Designing a nanobody against a winged helix-turn-helix protein

The chemical problem at this site is to cover a largely helical surface where glycines and alanines lie among bulky hydrophobic side chains and several glutamates. A binder has to bury the nonpolar parts without stripping water from charges it cannot pair. The target is a winged helix-turn-helix domain-containing protein from Pirellulaceae.

Target sequence: MSISTDLHEDTLQKIGETSGQIWAYLSAEGPVTITKLAKEVGEKKDLVLQAVGWLARENKLFFFEKGRNKLIGLIDEHGPSES

Starting nanobody: QVQLVETGGGLVQPGGSLRLSCTASGFTSKALYMRWVRQAPGKGLEWLSGIMIPRNKETYADSVKGRFTISRDNAKNTLYLQMNSLQPDDTAVYFCAALVLRPRSGGPIPGFKDYWGQGTQVTVSS

All structures and binding effects here are computed rather than measured, and may be mistaken. Numbering runs sequentially along each chain, following no antibody scheme. Every change is in the binder, and each mutant is built on the running best, initially the starting nanobody.

Mutant 1. For p.Tyr33Ile and p.Arg35Leu in CDR1 with p.Asp114Trp in CDR3, the predicted result is a loss of binding relative to the running best. Three polar or charged side chains become hydrophobic. Neither the starting nanobody nor this mutant can be placed reliably on the target, so contacts offer no explanation.

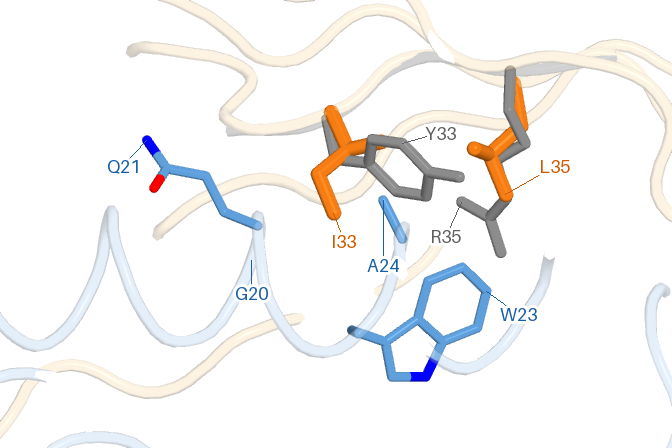
The p.Tyr33Ile and p.Arg35Leu changes near target Trp23 and Ala24, with the old binder laid onto the new pose, old side chains gray, new ones orange and target residues blue. Each close-up shows one of several predicted models, with close polar atoms joined by dashes; a bond that most other predictions lack is treated as absent in the text.

Mutant 2. Together, the CDR3 changes p.Leu101Tyr, p.Pro110Leu and p.Phe112Gln seem to hurt predicted binding. The loop gains a phenol while losing a rigid proline and a phenyl ring. Its placement remains uncertain, and no single change can be blamed.

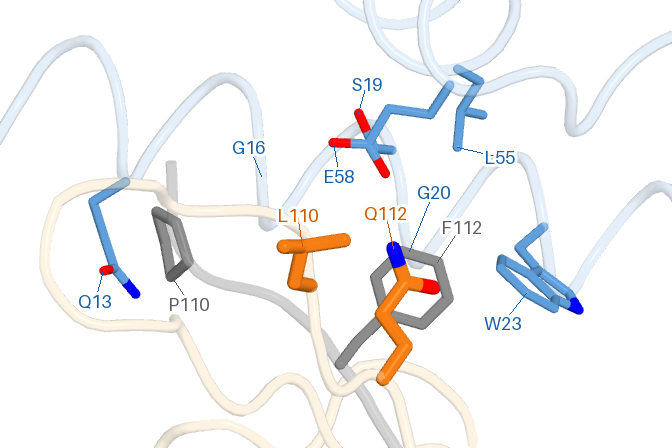
The p.Phe112Gln and p.Pro110Leu changes with target Gln13, Gly16, Trp23 and Leu55.

Mutant 3. With p.Leu99Gln, p.Pro108Met and p.Lys113Gly in CDR3, the modeled complex seems more loosely bound. Removing a proline and adding a glycine could make the loop floppier, but there is no dependable pose to check that against.

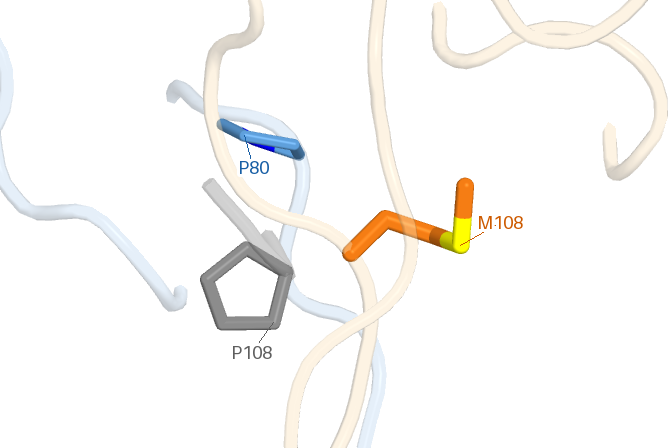
The p.Pro108Met change near target Pro80, with the old binder laid onto the new pose.

Mutant 4. The model suggests that p.Ile109Pro in CDR3 loosens binding. Proline restricts the backbone and removes its amide hydrogen, though without a settled pose the cause stays open.

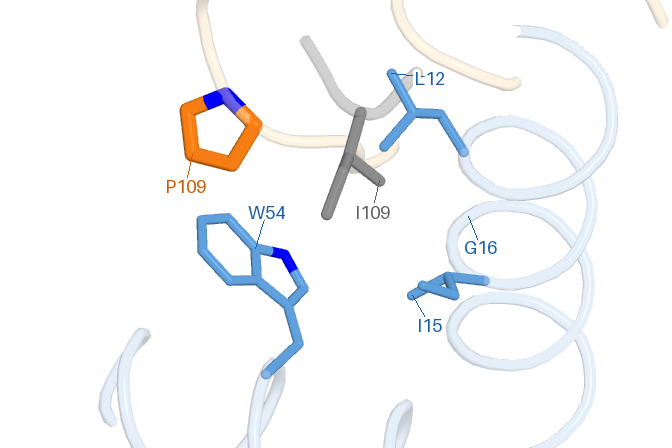
The p.Ile109Pro change with target Leu12, Ile15, Gly16 and Trp54.

Mutant 5. For p.Pro110Asn, p.Phe112Ala and p.Asp114Lys, the computed result is a loss of binding. CDR3 gives up two nonpolar rings and has one charge reversed, again with no trustworthy contacts to interpret.

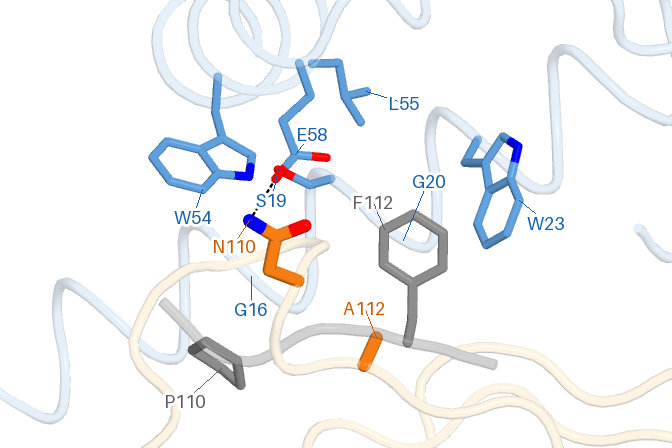
The p.Phe112Ala and p.Pro110Asn changes with target Gly16, Trp23, Trp54 and Leu55.

Mutant 6. On its own, p.Phe112Gln seems to hurt predicted binding. The pose is still unresolved, but this isolated change suggests that the CDR3 position prefers an aromatic ring to a polar amide. The starting nanobody remains the running best.

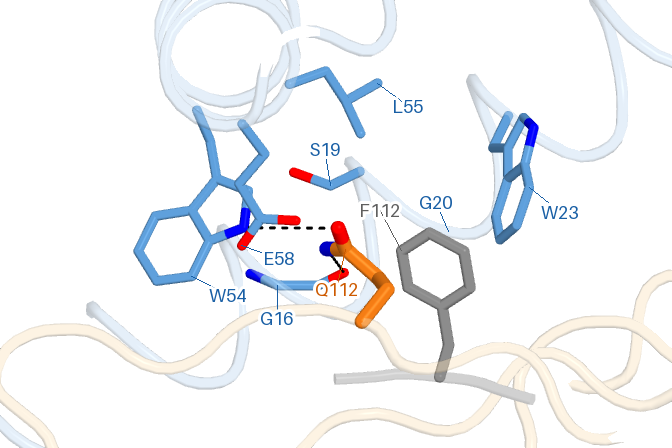
The p.Phe112Gln change with target Ser19, Gly20, Trp23 and Leu55.

Mutant 7. With p.Met52Ile and p.Pro54Lys in CDR2 and p.Gly111Pro in CDR3, the modeled complex seems far more tightly bound. A well-defined pose now appears. Binder Ile52 rests against target Tyr25, while binder Lys54 lies along target Gln21 and forms a salt bridge with Glu43. Lysine suits that spot, offering a flexible hydrocarbon stem and a positive tip. Binder Pro111 makes no lasting contact, though it may stiffen CDR3. The credit cannot be divided, and all three changes are carried forward.

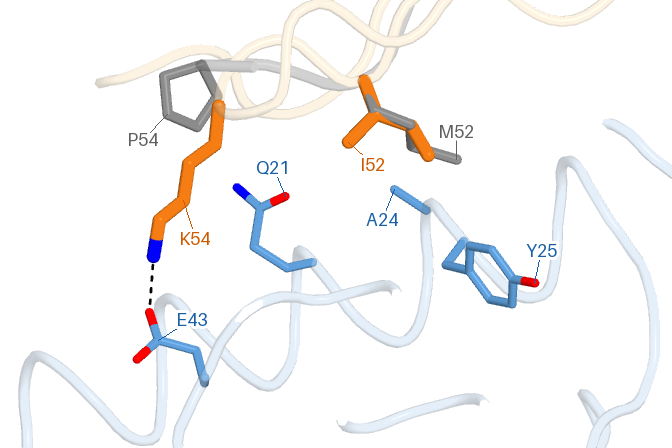
The p.Met52Ile and p.Pro54Lys changes with target Gln21, Tyr25 and Glu43, the old binder laid onto the new pose.

Mutant 8. The model suggests that p.Ile109Pro, made on this new running best, loosens binding. Binder Ile109 sits against a hydrophobic patch of target Leu12, Ile15 and Trp54, whereas proline only grazes Trp54. Binder Arg104 also loses its hydrogen bond to the target Glu9 backbone, and binder Pro110 leaves target Gln13. A new contact between binder Pro111 and target Gly16 apparently fails to compensate, and isoleucine stays.

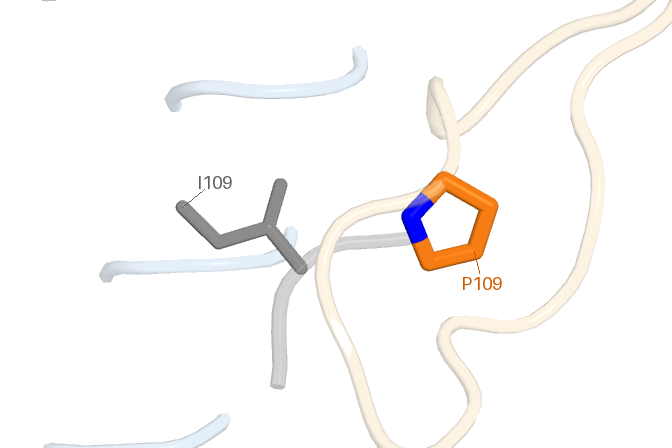
The p.Ile109Pro change, with the old binder laid onto the new pose and no target residue close enough to draw.

Mutant 9. For p.Lys113Arg in CDR3, the prediction is a loss of binding relative to the running best. The charge is conserved and neither side chain holds a steady contact with the target, so the interface does not explain it. Lysine is retained.

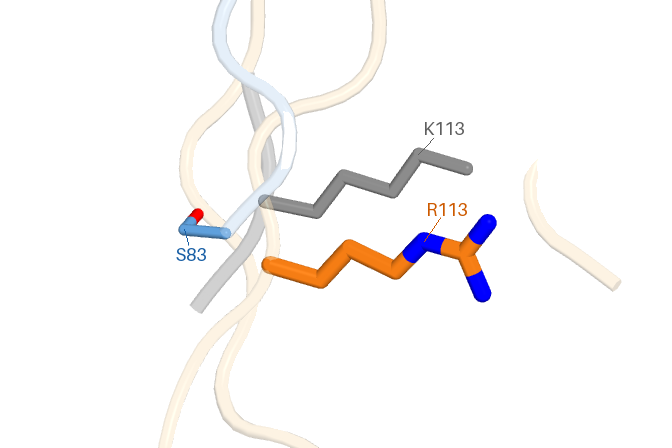
The p.Lys113Arg change with target Ser83.

Mutant 10. Combining p.Glu58Ile in CDR2 with p.Ile109Pro and p.Phe112Pro in CDR3 seems to hurt predicted binding badly. The mutant no longer has a reliable pose and is dropped. In the running best, binder Glu58 has no stable target partner, but Ile109 covers the hydrophobic patch and Phe112 lies over target Ser19, Gly20, Trp23 and Leu55. Glycine leaves room for a flat ring against the helix, so losing that ring plausibly contributes.

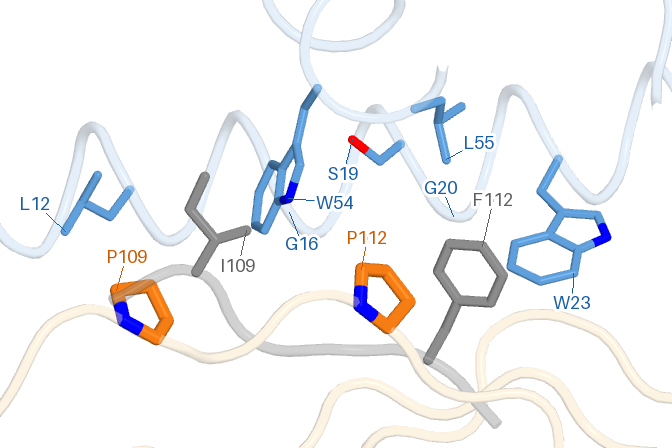
The p.Phe112Pro and p.Ile109Pro changes with target Leu12, Gly20, Trp23 and Trp54.

Mutant 11. With p.Arg102Leu, p.Pro108Leu and p.Ile109Pro in CDR3, the modeled complex seems more tightly bound. Binder Pro108 only brushes target Leu12, whereas its leucine replacement packs against target Trp54. This time proline at 109 keeps isoleucine's contacts with target Leu12, Ile15 and Trp54, although the hydrogen bond from binder Arg104 is again lost. Position 102 has no persistent contact before or after. Since proline at 109 scores worse alone on both earlier backgrounds, its fit probably depends on one or both accompanying changes. All three are carried forward.

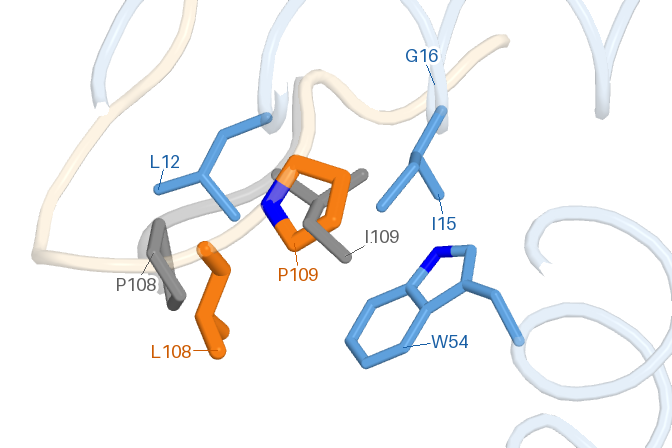
The p.Ile109Pro and p.Pro108Leu changes with target Leu12, Ile15 and Trp54.

Mutant 12. The model suggests that p.Lys30Gln in CDR1 leaves binding about the same. The lysine's salt bridge to target Glu17 disappears, and binder framework Trp47 gains a contact with target His78. Either the two offset each other or the bridge is worth little, as is common for exposed ion pairs. The running best keeps lysine.

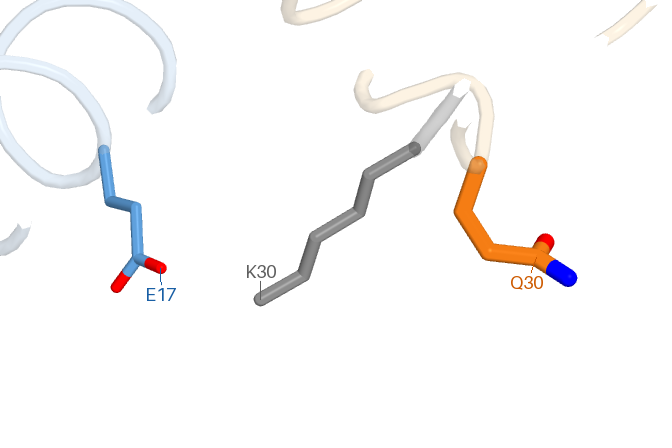
The p.Lys30Gln change with target Glu17.

Mutant 13. For p.Lys54His in CDR2, the computed result is a loss of binding. Histidine still lies against target Gln21 and adds a hydrogen bond to it, but the salt bridge to target Glu43 is gone. Elsewhere, binder Arg35 gains a bridge to target Glu77, and binder Leu45 leaves target Pro80. Shorter and mostly neutral, histidine is probably a poorer partner for Glu43, and lysine stays.

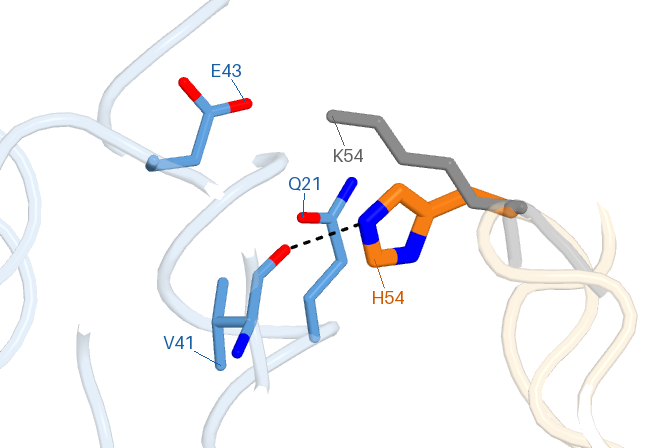
The p.Lys54His change with target Gln21, Val41 and Glu43.

Mutant 14. Together, p.Arg35Val in CDR1 and p.Pro110His and p.Phe112Asn in CDR3 seem to hurt predicted binding severely. Beforehand, binder Arg35 just touches target Trp23, binder Pro110 fits against target Gln13 and Gly16, and binder Phe112 covers the surface around target Gly20. Afterward no convincing pose remains. Polar replacements for two packing rings are a likely but unisolated cause, and the mutant is set aside.

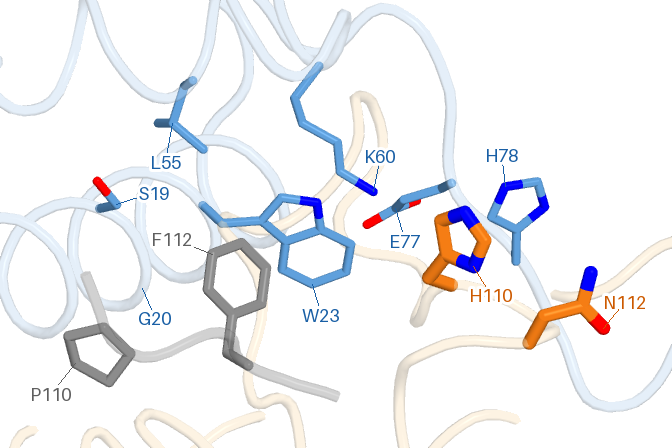
The p.Phe112Asn and p.Pro110His changes with target Gly20, Trp23 and Leu55, the mutant laid onto the earlier pose.

Mutant 15. With p.Ala31Val in CDR1, the modeled complex seems more tightly bound. Neither residue steadily touches the target, although binder Phe112 gains a contact with target Lys60. The effect is presumably indirect, perhaps through the branched side chain adjusting how the loops sit. Valine is carried forward.

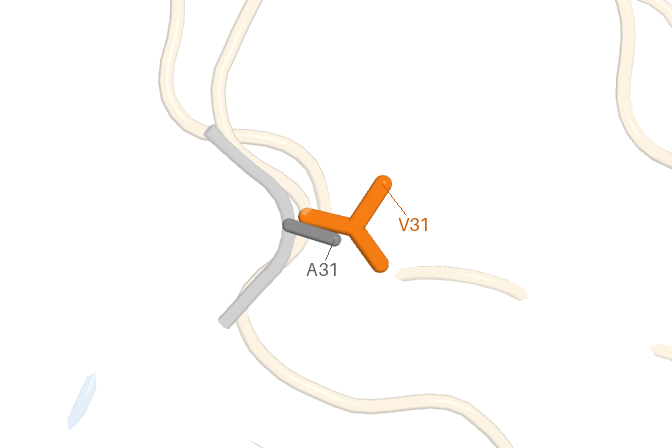
The p.Ala31Val change, with no target residue close enough to draw.

Mutant 16. The model suggests that p.Arg55Ala in CDR2, with p.Leu99Phe and p.Leu101Val in CDR3, greatly loosens binding. In the running best, binder Arg55 hydrogen-bonds to the target Glu40 backbone, binder Leu99 sits against target Gly20 and Trp23, and binder Leu101 meets target Glu17. The mutant cannot be placed reliably and is discarded. Alanine's side chain cannot donate that bond, phenylalanine may crowd the helix and valine may fall short, but these effects cannot be separated.

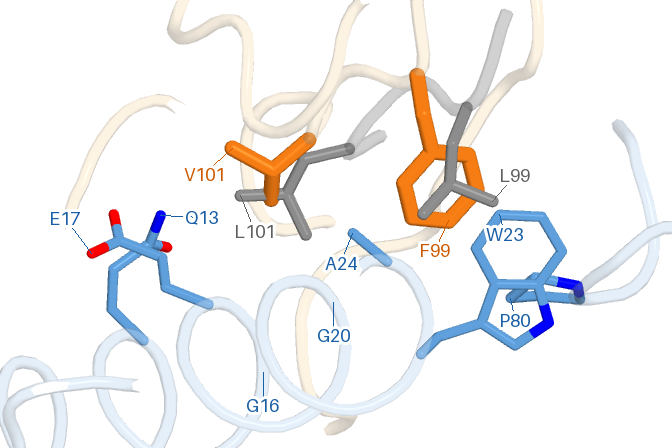
The p.Leu99Phe and p.Leu101Val changes with target Glu17, Gly20 and Trp23.

The best design overall is mutant 15, which is predicted to bind far better than the start and has a confidently modeled interface. It carries p.Ala31Val, p.Met52Ile, p.Pro54Lys, p.Arg102Leu, p.Pro108Leu, p.Ile109Pro and p.Gly111Pro.

Final sequence: QVQLVETGGGLVQPGGSLRLSCTASGFTSKVLYMRWVRQAPGKGLEWLSGIIIKRNKETYADSVKGRFTISRDNAKNTLYLQMNSLQPDDTAVYFCAALVLLPRSGGLPPPFKDYWGQGTQVTVSS

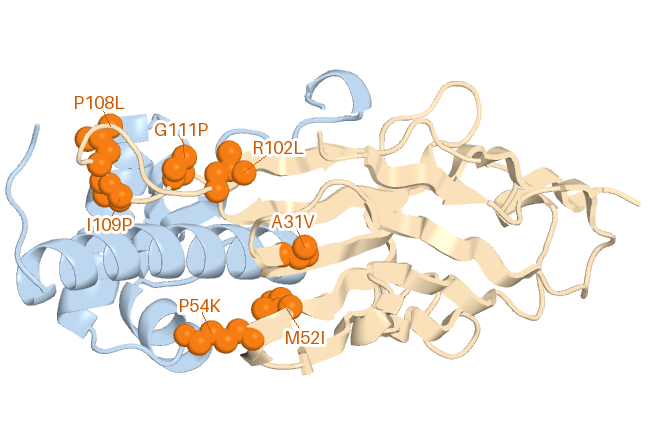
The whole final complex, with the target pale blue, the binder pale orange and side chains that differ from the start as orange spheres.

For this target, the predictions favor a nonpolar CDR3 surface laid closely against the helices. Binder Leu108 and Pro109 together cover the patch of target Leu12, Ile15 and Trp54, and binder Pro110 fits over target Gly16. Leucine at 99 and an aromatic ring at 112 occupy the space beside target Gly20 and Trp23. Binder Tyr33 and Ile52 extend the packing over target Ala24, with the tyrosine hydrogen-bonding to target Ser27. The binder's framework aromatics Phe95 and Trp116 meet the target's tail around Pro80.

Around that core, the models favor long, positive side chains facing glutamates. The best supported is binder Lys54 with target Glu43. Binder Arg55 and Lys57 also engage target Glu40, and binder Arg104 forms a salt bridge with target Glu9, whereas the charge at binder position 30 appears dispensable. Away from direct contact, valine is preferred to alanine at 31 and lysine to arginine at 113. The predictions argue against small or polar replacements for binder Phe112, histidine at 54, changing 55, 99 and 101 together as tried here, and introducing proline at 109 on its own.